The starting design was a nanobody (VHH) directed against a HIT domain-containing protein from a Xanthomonadales bacterium. It sat mainly on target loops, using all three CDRs and part of its framework.

Target sequence: MTTITINPKLKADTFELGQLNGQTLLLMKNSLVPWFIVLPNTHETELFKLDKSERAKLDKNIDLLSGFLVNHFKTEKLNIATIGNIVSQMHVHIIGRCVDDPFWPGVVWGQAKKTEYKKEEVERMIQLLSHEFTNHFCKALL

Starting nanobody: DVQLQASGGGSVQAGGSLRLSCVASQNLSDFKVFGWYRQVPGSQRERVALIYSDDTEYAGSVEGRFTISRDNAKNSIYLQMNNLKPEDSAVYYCRASLWPSYWGQGTQVTVSS

A model of the two together, with the target as the first chain:
Amino acid sequence: MTTITINPKLKADTFELGQLNGQTLLLMKNSLVPWFIVLPNTHETELFKLDKSERAKLDKNIDLLSGFLVNHFKTEKLNIATIGNIVSQMHVHIIGRCVDDPFWPGVVWGQAKKTEYKKEEVERMIQLLSHEFTNHFCKALL
Amino acid sequence: DVQLQASGGGSVQAGGSLRLSCVASQNLSDFKVFGWYRQVPGSQRERVALIYSDDTEYAGSVEGRFTISRDNAKNSIYLQMNNLKPEDSAVYYCRASLWPSYWGQGTQVTVSS
């Protein structure tokens, strides 16, 4: 079973950008920091149970997104985490941080600070991902 | 290429006021966050004030005395500094973020007792 449905809360809180190496790529609806979420194709809720093949794709995608954030957003620090206390569906956060972001030096979770993306900014993000990852990224059909 | 030009620094006695200005080379609507930061020699830059959307935030040491604002028509960000104290003496920098971050040149503020 490799088909997943995006949890309703994740779907409500994010833009679905597409697929990166077959895993779902989401962008959090908060433009104060570039905040990606990757969903592996699994019904497992804990990383240690993730099958080896899917875990290898996840690891590659974390590295690809980390490089993208460093190169395009001048990220000074990555925050990479799985939490799952509210949404148990396996999802990995990959977040670009800098000393000047409004959350620094704290974490981004549990904060009320928020700014909306403009539509053209999300479209530009998709274009950057498509250009950077030509053979690895497929944009969402909308 | 984005340029930010900070100005308005100077010397003032304690209790006085100064207004810093930061002029951007392009529309302020292109940016998400604006801020003022300060640095004394040998220390890291300290965040003083932020403005994003309709919200502002201040360091505890300046809250109630400093006000950040913007004027989109003039592509300018301001820091109104009232009731200045000697510990406010620093080089002040403006910043616009997040794609990528841009810094202005510093403007010196010196507060004498």

Structures and outcomes were computed, so every statement about binding is a prediction from a modelled interface. Numbering is sequential along each chain and follows no antibody scheme.

Nanobody Tyr37, Arg95 and Trp103 gathered around target Asp100, while Val33, Arg47 and Leu50 lay against target Pro102. CDR1 reached the target's 116–121 stretch, CDR2 met target Lys113, and the CDR3 tip rested on target Phe73 and Lys74. All mutations were in the nanobody, and each mutant was compared with its parent, the best design up to that point.

The Tyr52Asp/Arg95Trp mutant was predicted to diminish binding. Tyr52 had packed against target Leu32 and Lys113, and Arg95 had formed a salt bridge and a backbone hydrogen bond with target Asp100. No reliable pose emerged, but losing either the ring or the positive charge could have been responsible.

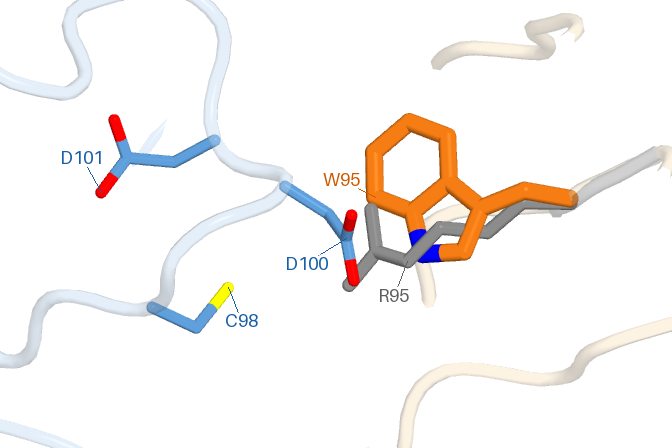
Arg95Trp, laid onto the parent's pose near target Asp100 and Asp101, with the old side chain gray, the new one orange and target residues blue. In every panel, a dashed line is a polar contact in that particular model; the description keeps to bonds found in a majority of the models.

Ser29Tyr/Leu98Val/Trp99His was expected to be a weaker binder, and its placement was uncertain. In the parent, the Ser29 backbone bonded to target Lys118, while Leu98 and Trp99 leaned on target Leu32 and Phe73, respectively. Shrinking both CDR3 side chains may have removed useful nonpolar surface.

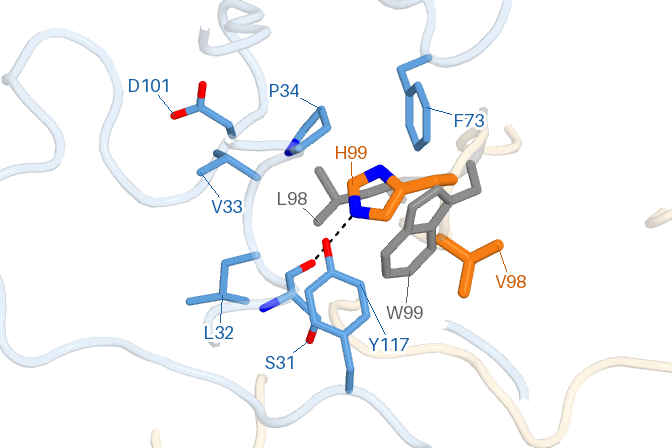
Trp99His and Leu98Val near target Leu32, Phe73 and Tyr117.

Glu57Gln with Trp99Thr gave a poorer predicted binder. Neutral glutamine could not reproduce Glu57's salt bridge to target Lys113, and threonine offered target Phe73 no aromatic partner. Either might explain why the model found no convincing arrangement.

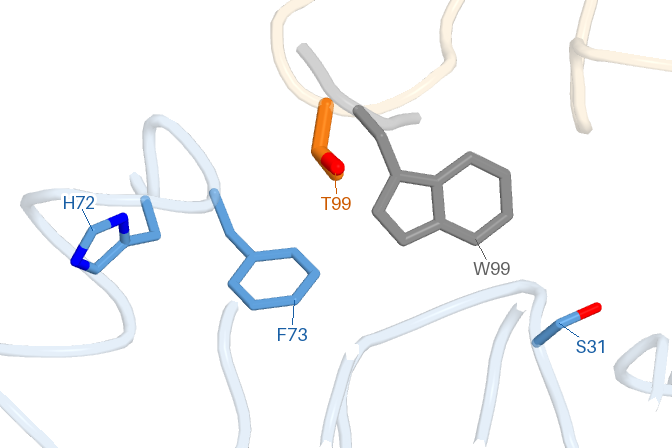
Trp99Thr beside target His72 and Phe73.

The combination Val33Ile/Leu98Ile/Ser101Ala was predicted to be damaging. Val33 had touched target Pro102 and Leu98 target Leu32, whereas Ser101 had no steady partner. The changes were conservative, and with no trustworthy pose the contacts left the result unexplained.

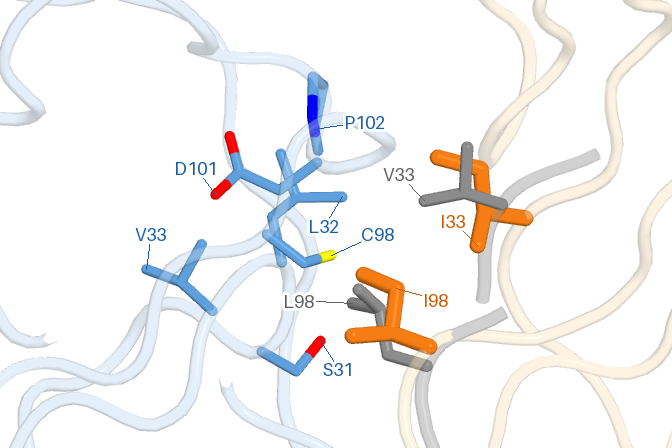
Leu98Ile and Val33Ile near target Leu32 and Pro102.

Weaker binding was expected for Lys32Asn/Tyr52Trp/Ser53Gln, which could not be placed reliably. Lys32 had packed on target Ser31, bonded to the target Glu116 backbone and paired with target Glu121. Short, neutral asparagine could not keep that salt bridge, although the two CDR2 changes may also have mattered.

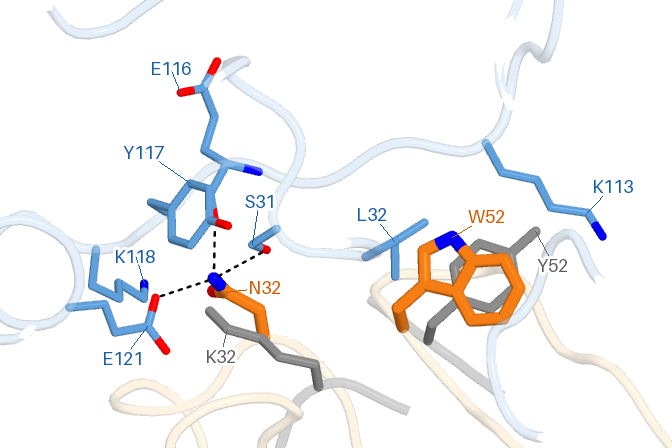
Lys32Asn and Tyr52Trp among target Leu32, Lys113, Glu116 and Glu121.

Val33Met/Glu57Ser/Arg95Lys was predicted to diminish binding and yielded no dependable pose. It altered the contacts with target Pro102, Lys113 and Asp100 at once. Serine removed a salt-bridging charge, while lysine kept its charge but offered fewer hydrogen-bonding options than arginine.

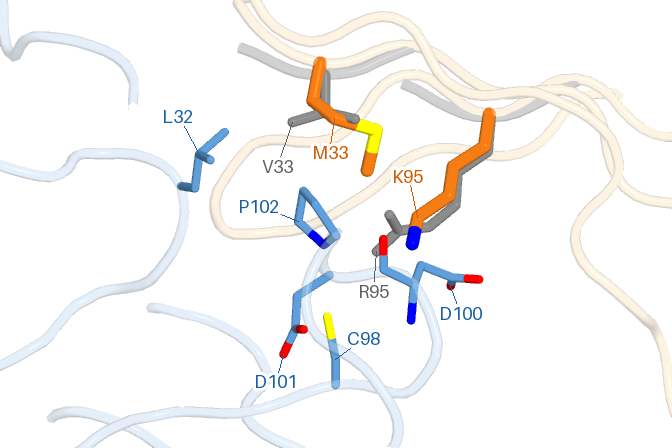
Arg95Lys and Val33Met, superposed on the parent's pose near target Asp100 and Pro102.

Ser29Asp/Val33Ile/Asp55Asn was predicted to boost binding and became the parent. Asp29 kept the backbone bond to target Lys118, and Asn55, like the aspartate before it, made no steady contact. Ile33 reached target Leu32 as well as Pro102, and nanobody Trp99 gained packing on target Val33. Better nonpolar filling was a plausible cause, though Val33Ile was not isolated and had also appeared in a poorer mutant.

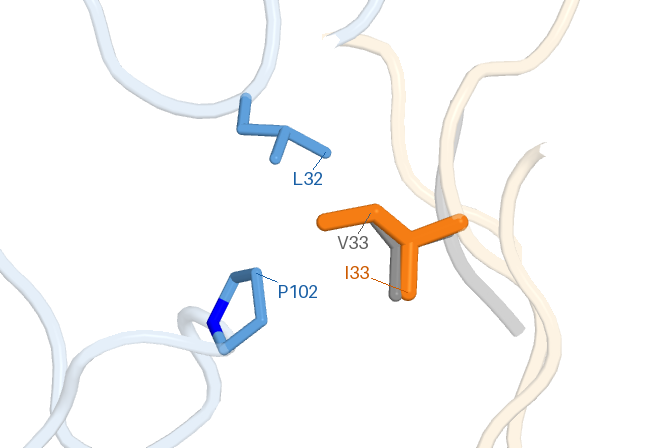
Val33Ile with target Leu32 and Pro102.

Trp99Arg alone was predicted to be damaging. In the new parent, Trp99 packed against target Ser31, Val33, Pro34, Phe73 and Tyr117. This largely nonpolar site probably suited a broad indole better than a flexible, charged chain, and the mutant had no well-defined pose.

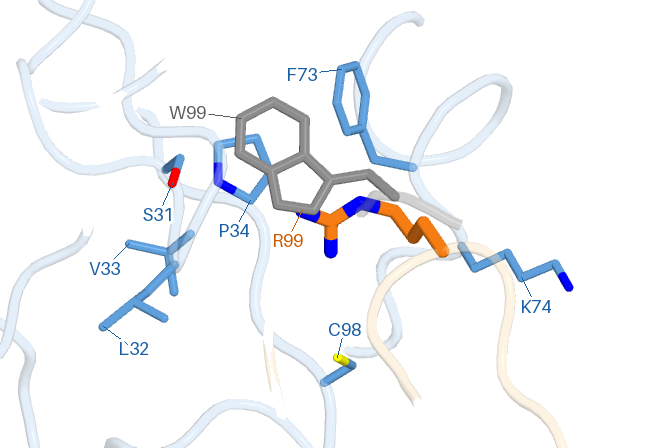
Trp99Arg near target Val33, Pro34 and Phe73.

A much poorer predicted binder resulted from Ile33Trp/Tyr52Val/Glu57Ile. Its position was unresolved, but tryptophan may have crowded target Leu32 and Pro102, while the CDR2 changes removed both the ring and the acid that had met target Lys113.

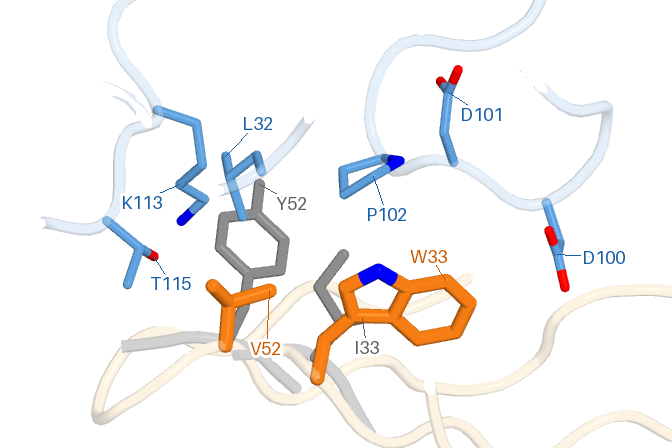
Ile33Trp and Tyr52Val near target Leu32, Pro102 and Lys113.

Phe31Leu/Lys32Arg/Trp99Phe was expected to be a weaker binder and did not settle on the target. Phe31 had made no lasting contact. The other mutations preserved the charge facing target Glu121 and an aromatic ring for target Phe73, suggesting that exact shape mattered, or that Phe31 supported CDR1 from within.

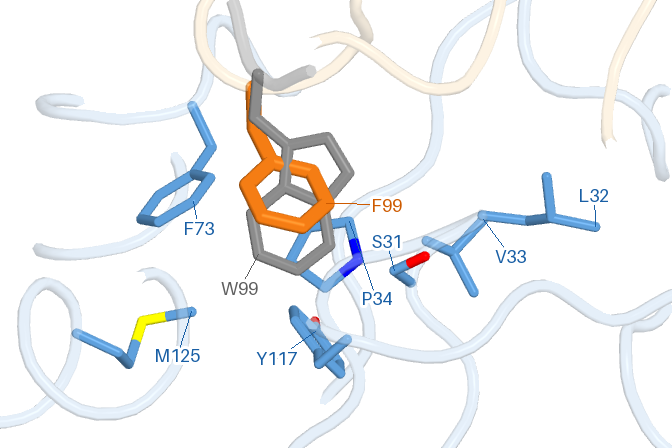
Trp99Phe with target Pro34, Phe73, Tyr117 and Met125.

Ser53Gln was predicted to be tolerated, with essentially no change. Serine had only grazed target Lys114 and Thr115. The longer glutamine packed on Thr115, but nanobody Tyr52 lost contact with target Leu32, perhaps cancelling the gain. The parent was retained.

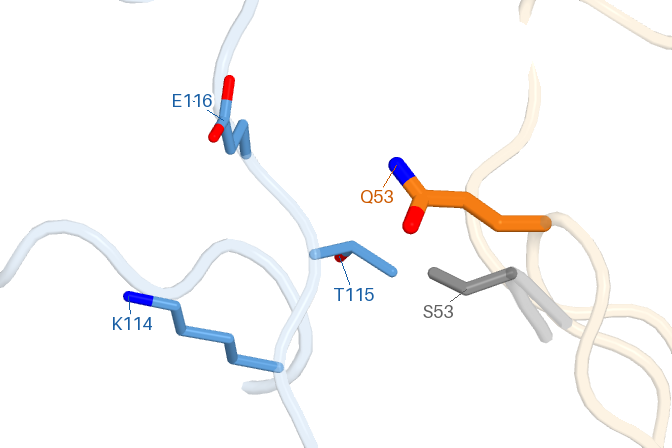
Ser53Gln beside target Lys114, Thr115 and Glu116.

Together, Asp30Tyr, Trp99Met and Pro100Asp were predicted to diminish binding. Asp30 had been marginal to target Lys118 and Glu121, and Pro100 had rested on target Lys74. The pose was doubtful, but methionine probably covered less of the nonpolar site than tryptophan, and removing proline may have loosened CDR3.

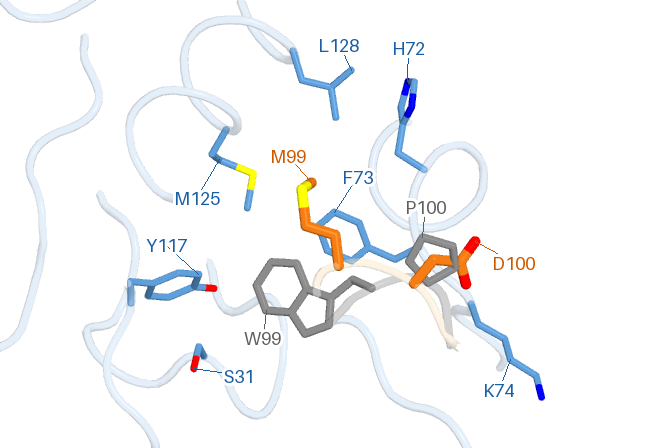
Trp99Met and Pro100Asp near target Phe73, Lys74 and Tyr117.

Asp30Ala/Tyr52Gln/Ser53Ala was expected to be a far weaker binder, with no credible placement. Since Asp30 and Ser53 had scarcely met the target, suspicion fell on exchanging the ring against target Leu32 and Lys113 for a polar amide.

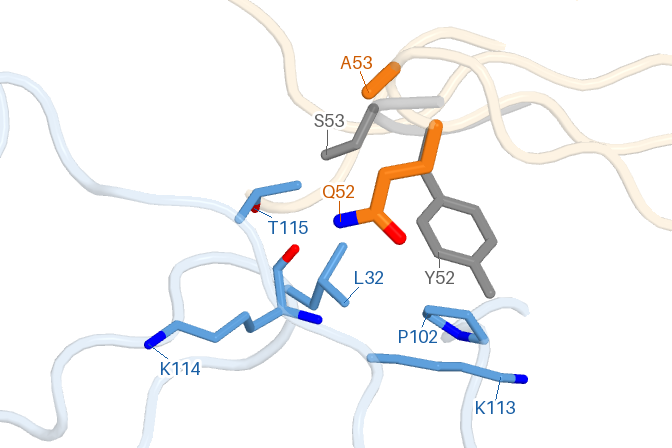
Tyr52Gln and Ser53Ala, overlaid on the parent's pose near target Leu32, Lys113 and Thr115.

Leu98Phe was predicted to boost binding greatly and was carried forward. In its parent, leucine merely brushed target Glu121, whereas phenylalanine packed on both Glu121 and Tyr117 of the target. Nanobody Tyr52 gained contact with target Thr115, Trp99 bonded to the target Leu32 backbone, and Ser101 bonded to target Asp100, although Tyr37 lost its packing there. The larger, flat ring apparently filled space that leucine had left open.

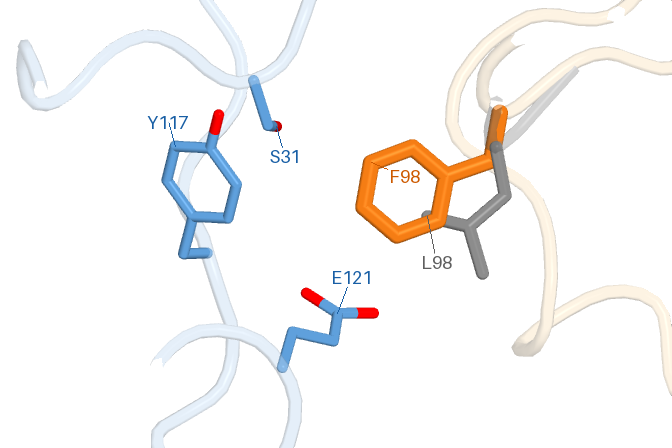
Leu98Phe with target Ser31, Tyr117 and Glu121.

Lys32Thr/Phe98Met was predicted to be severely damaging and gave no reliable complex. Both original residues had engaged target Glu121, so the mutant probably lost a salt bridge and neighbouring aromatic packing together.

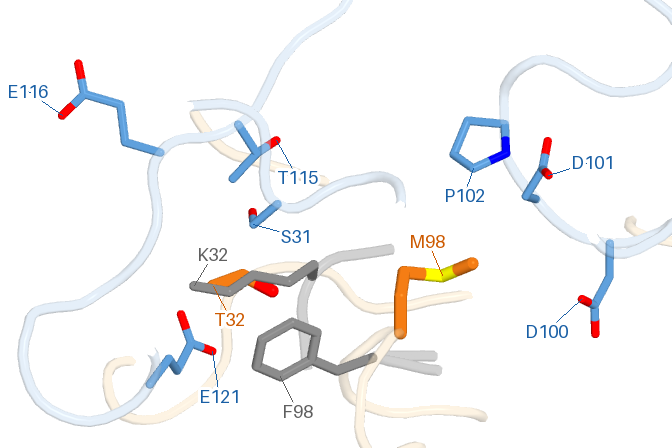
Lys32Thr and Phe98Met near target Ser31, Glu116 and Glu121.

Tyr52Ile/Ser53Asn was expected to bind about as well as the parent, which was kept. Isoleucine held target Leu32 but gave up target Lys113 and Thr115, while Asn53 packed on Thr115 and bonded to the target Lys114 backbone. Nanobody Lys32 shifted from target Ser31 to Thr115, and Arg47 lost backbone bonds to target Asp100 and Asp101 and lay near the like-charged target Lys113. A ring at position 52 was thus dispensable here, possibly because Asn53 compensated.

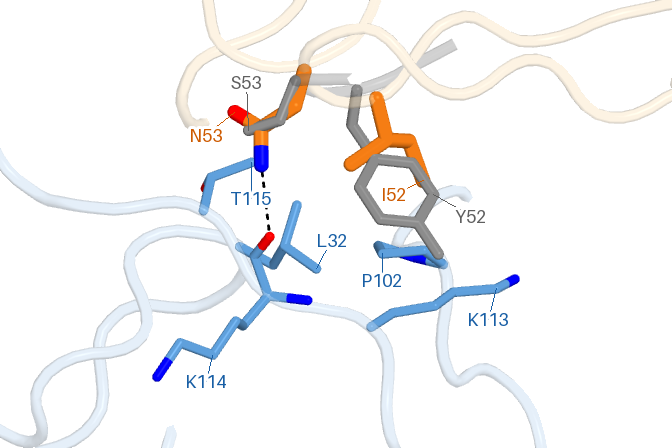
Tyr52Ile and Ser53Asn with target Leu32, Lys113, Lys114 and Thr115.

Tyr52Leu/Trp99Met/Pro100Trp was a much poorer predicted binder whose pose remained uncertain. Besides changing the contacts with target Lys113 and Lys74, it removed Trp99, which by then also reached target Met125 and bonded to the backbone of target Ser31 and Leu32. A tryptophan one position along evidently did not make up for the losses.

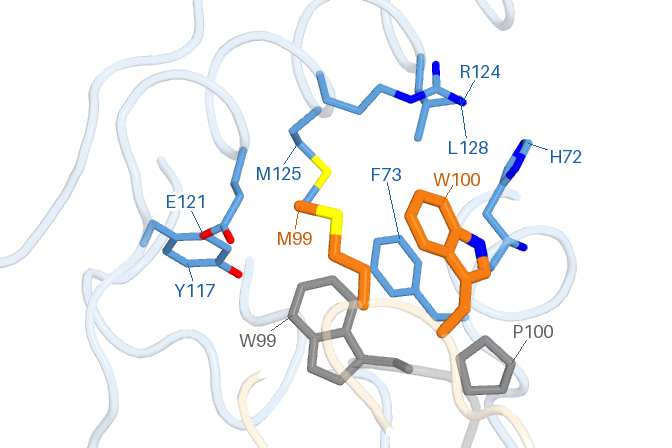
Trp99Met and Pro100Trp near target Phe73, Tyr117 and Met125.

Tyr52Trp/Pro100Thr was predicted to be advantageous and replaced the parent. Trp52 kept the packing on target Leu32 and Lys113 and traded contact with target Thr115 for a hydrogen bond to the target Lys114 backbone. Thr100 exchanged proline's contact with target Lys74 for a bond to the target Phe73 backbone. Nanobody Lys32 gained target Thr115, and Tyr37 regained packing and a backbone bond at target Asp100. Against this, Arg95 lost its salt bridge and Arg47 its backbone bond to that aspartate, and Trp99 lost its bond to target Ser31. Both new side chains could donate hydrogen bonds, which may have helped, but neither was tested alone, and Tyr52Trp had earlier belonged to a poorer mutant.

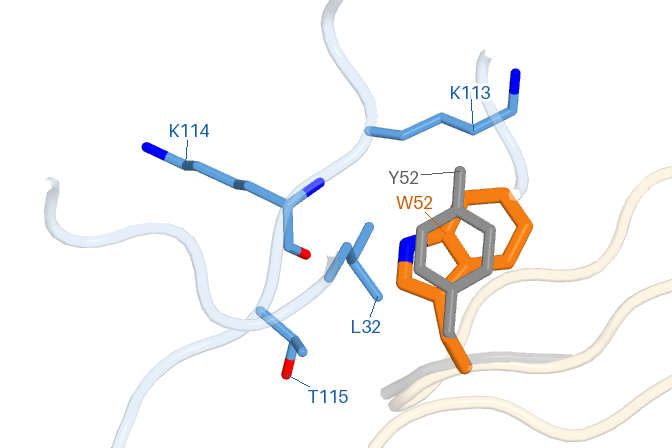
Tyr52Trp with target Leu32, Lys113, Lys114 and Thr115.

This mutant was the best design overall. It carried Ser29Asp, Val33Ile, Tyr52Trp, Asp55Asn, Leu98Phe and Pro100Thr, had a confidently modelled interface, and was expected to be a far stronger binder than the starting nanobody.

Final nanobody: DVQLQASGGGSVQAGGSLRLSCVASQNLDDFKIFGWYRQVPGSQRERVALIWSDNTEYAGSVEGRFTISRDNAKNSIYLQMNNLKPEDSAVYYCRASFWTSYWGQGTQVTVSS

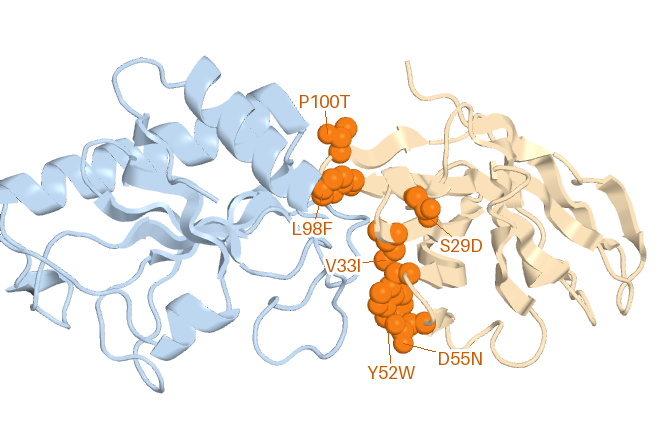
The whole final complex, with the target pale blue, the nanobody pale orange and side chains that differ from the start as orange spheres.

The predictions favored two large aromatic residues in CDR3. Phe98, the only improvement traced to a single mutation, covered target Tyr117, Glu121 and Met125. Trp99 finally packed among target Leu27, Pro34, Phe36, Leu69, Phe73, Tyr117 and Met125, and every mutant lacking it fared worse. With less certainty, they favored a mid-sized aliphatic residue at nanobody position 33 for target Leu32 and Pro102, tryptophan at 52 for target Leu32 and Lys113, and threonine at 100 for the target Phe73 backbone. Position 53 accepted polar amides.

The favored design also kept Lys32 opposite target Glu121 and Glu57 opposite target Lys113, with Tyr37, Arg45, Arg95 and Trp103 around target Asp100. The changes to avoid, judged mostly from combined mutations, were replacing Trp99, placing an aliphatic residue at 98, enlarging 33 beyond isoleucine, making 52 small or polar, and disturbing Lys32, Glu57 or Arg95.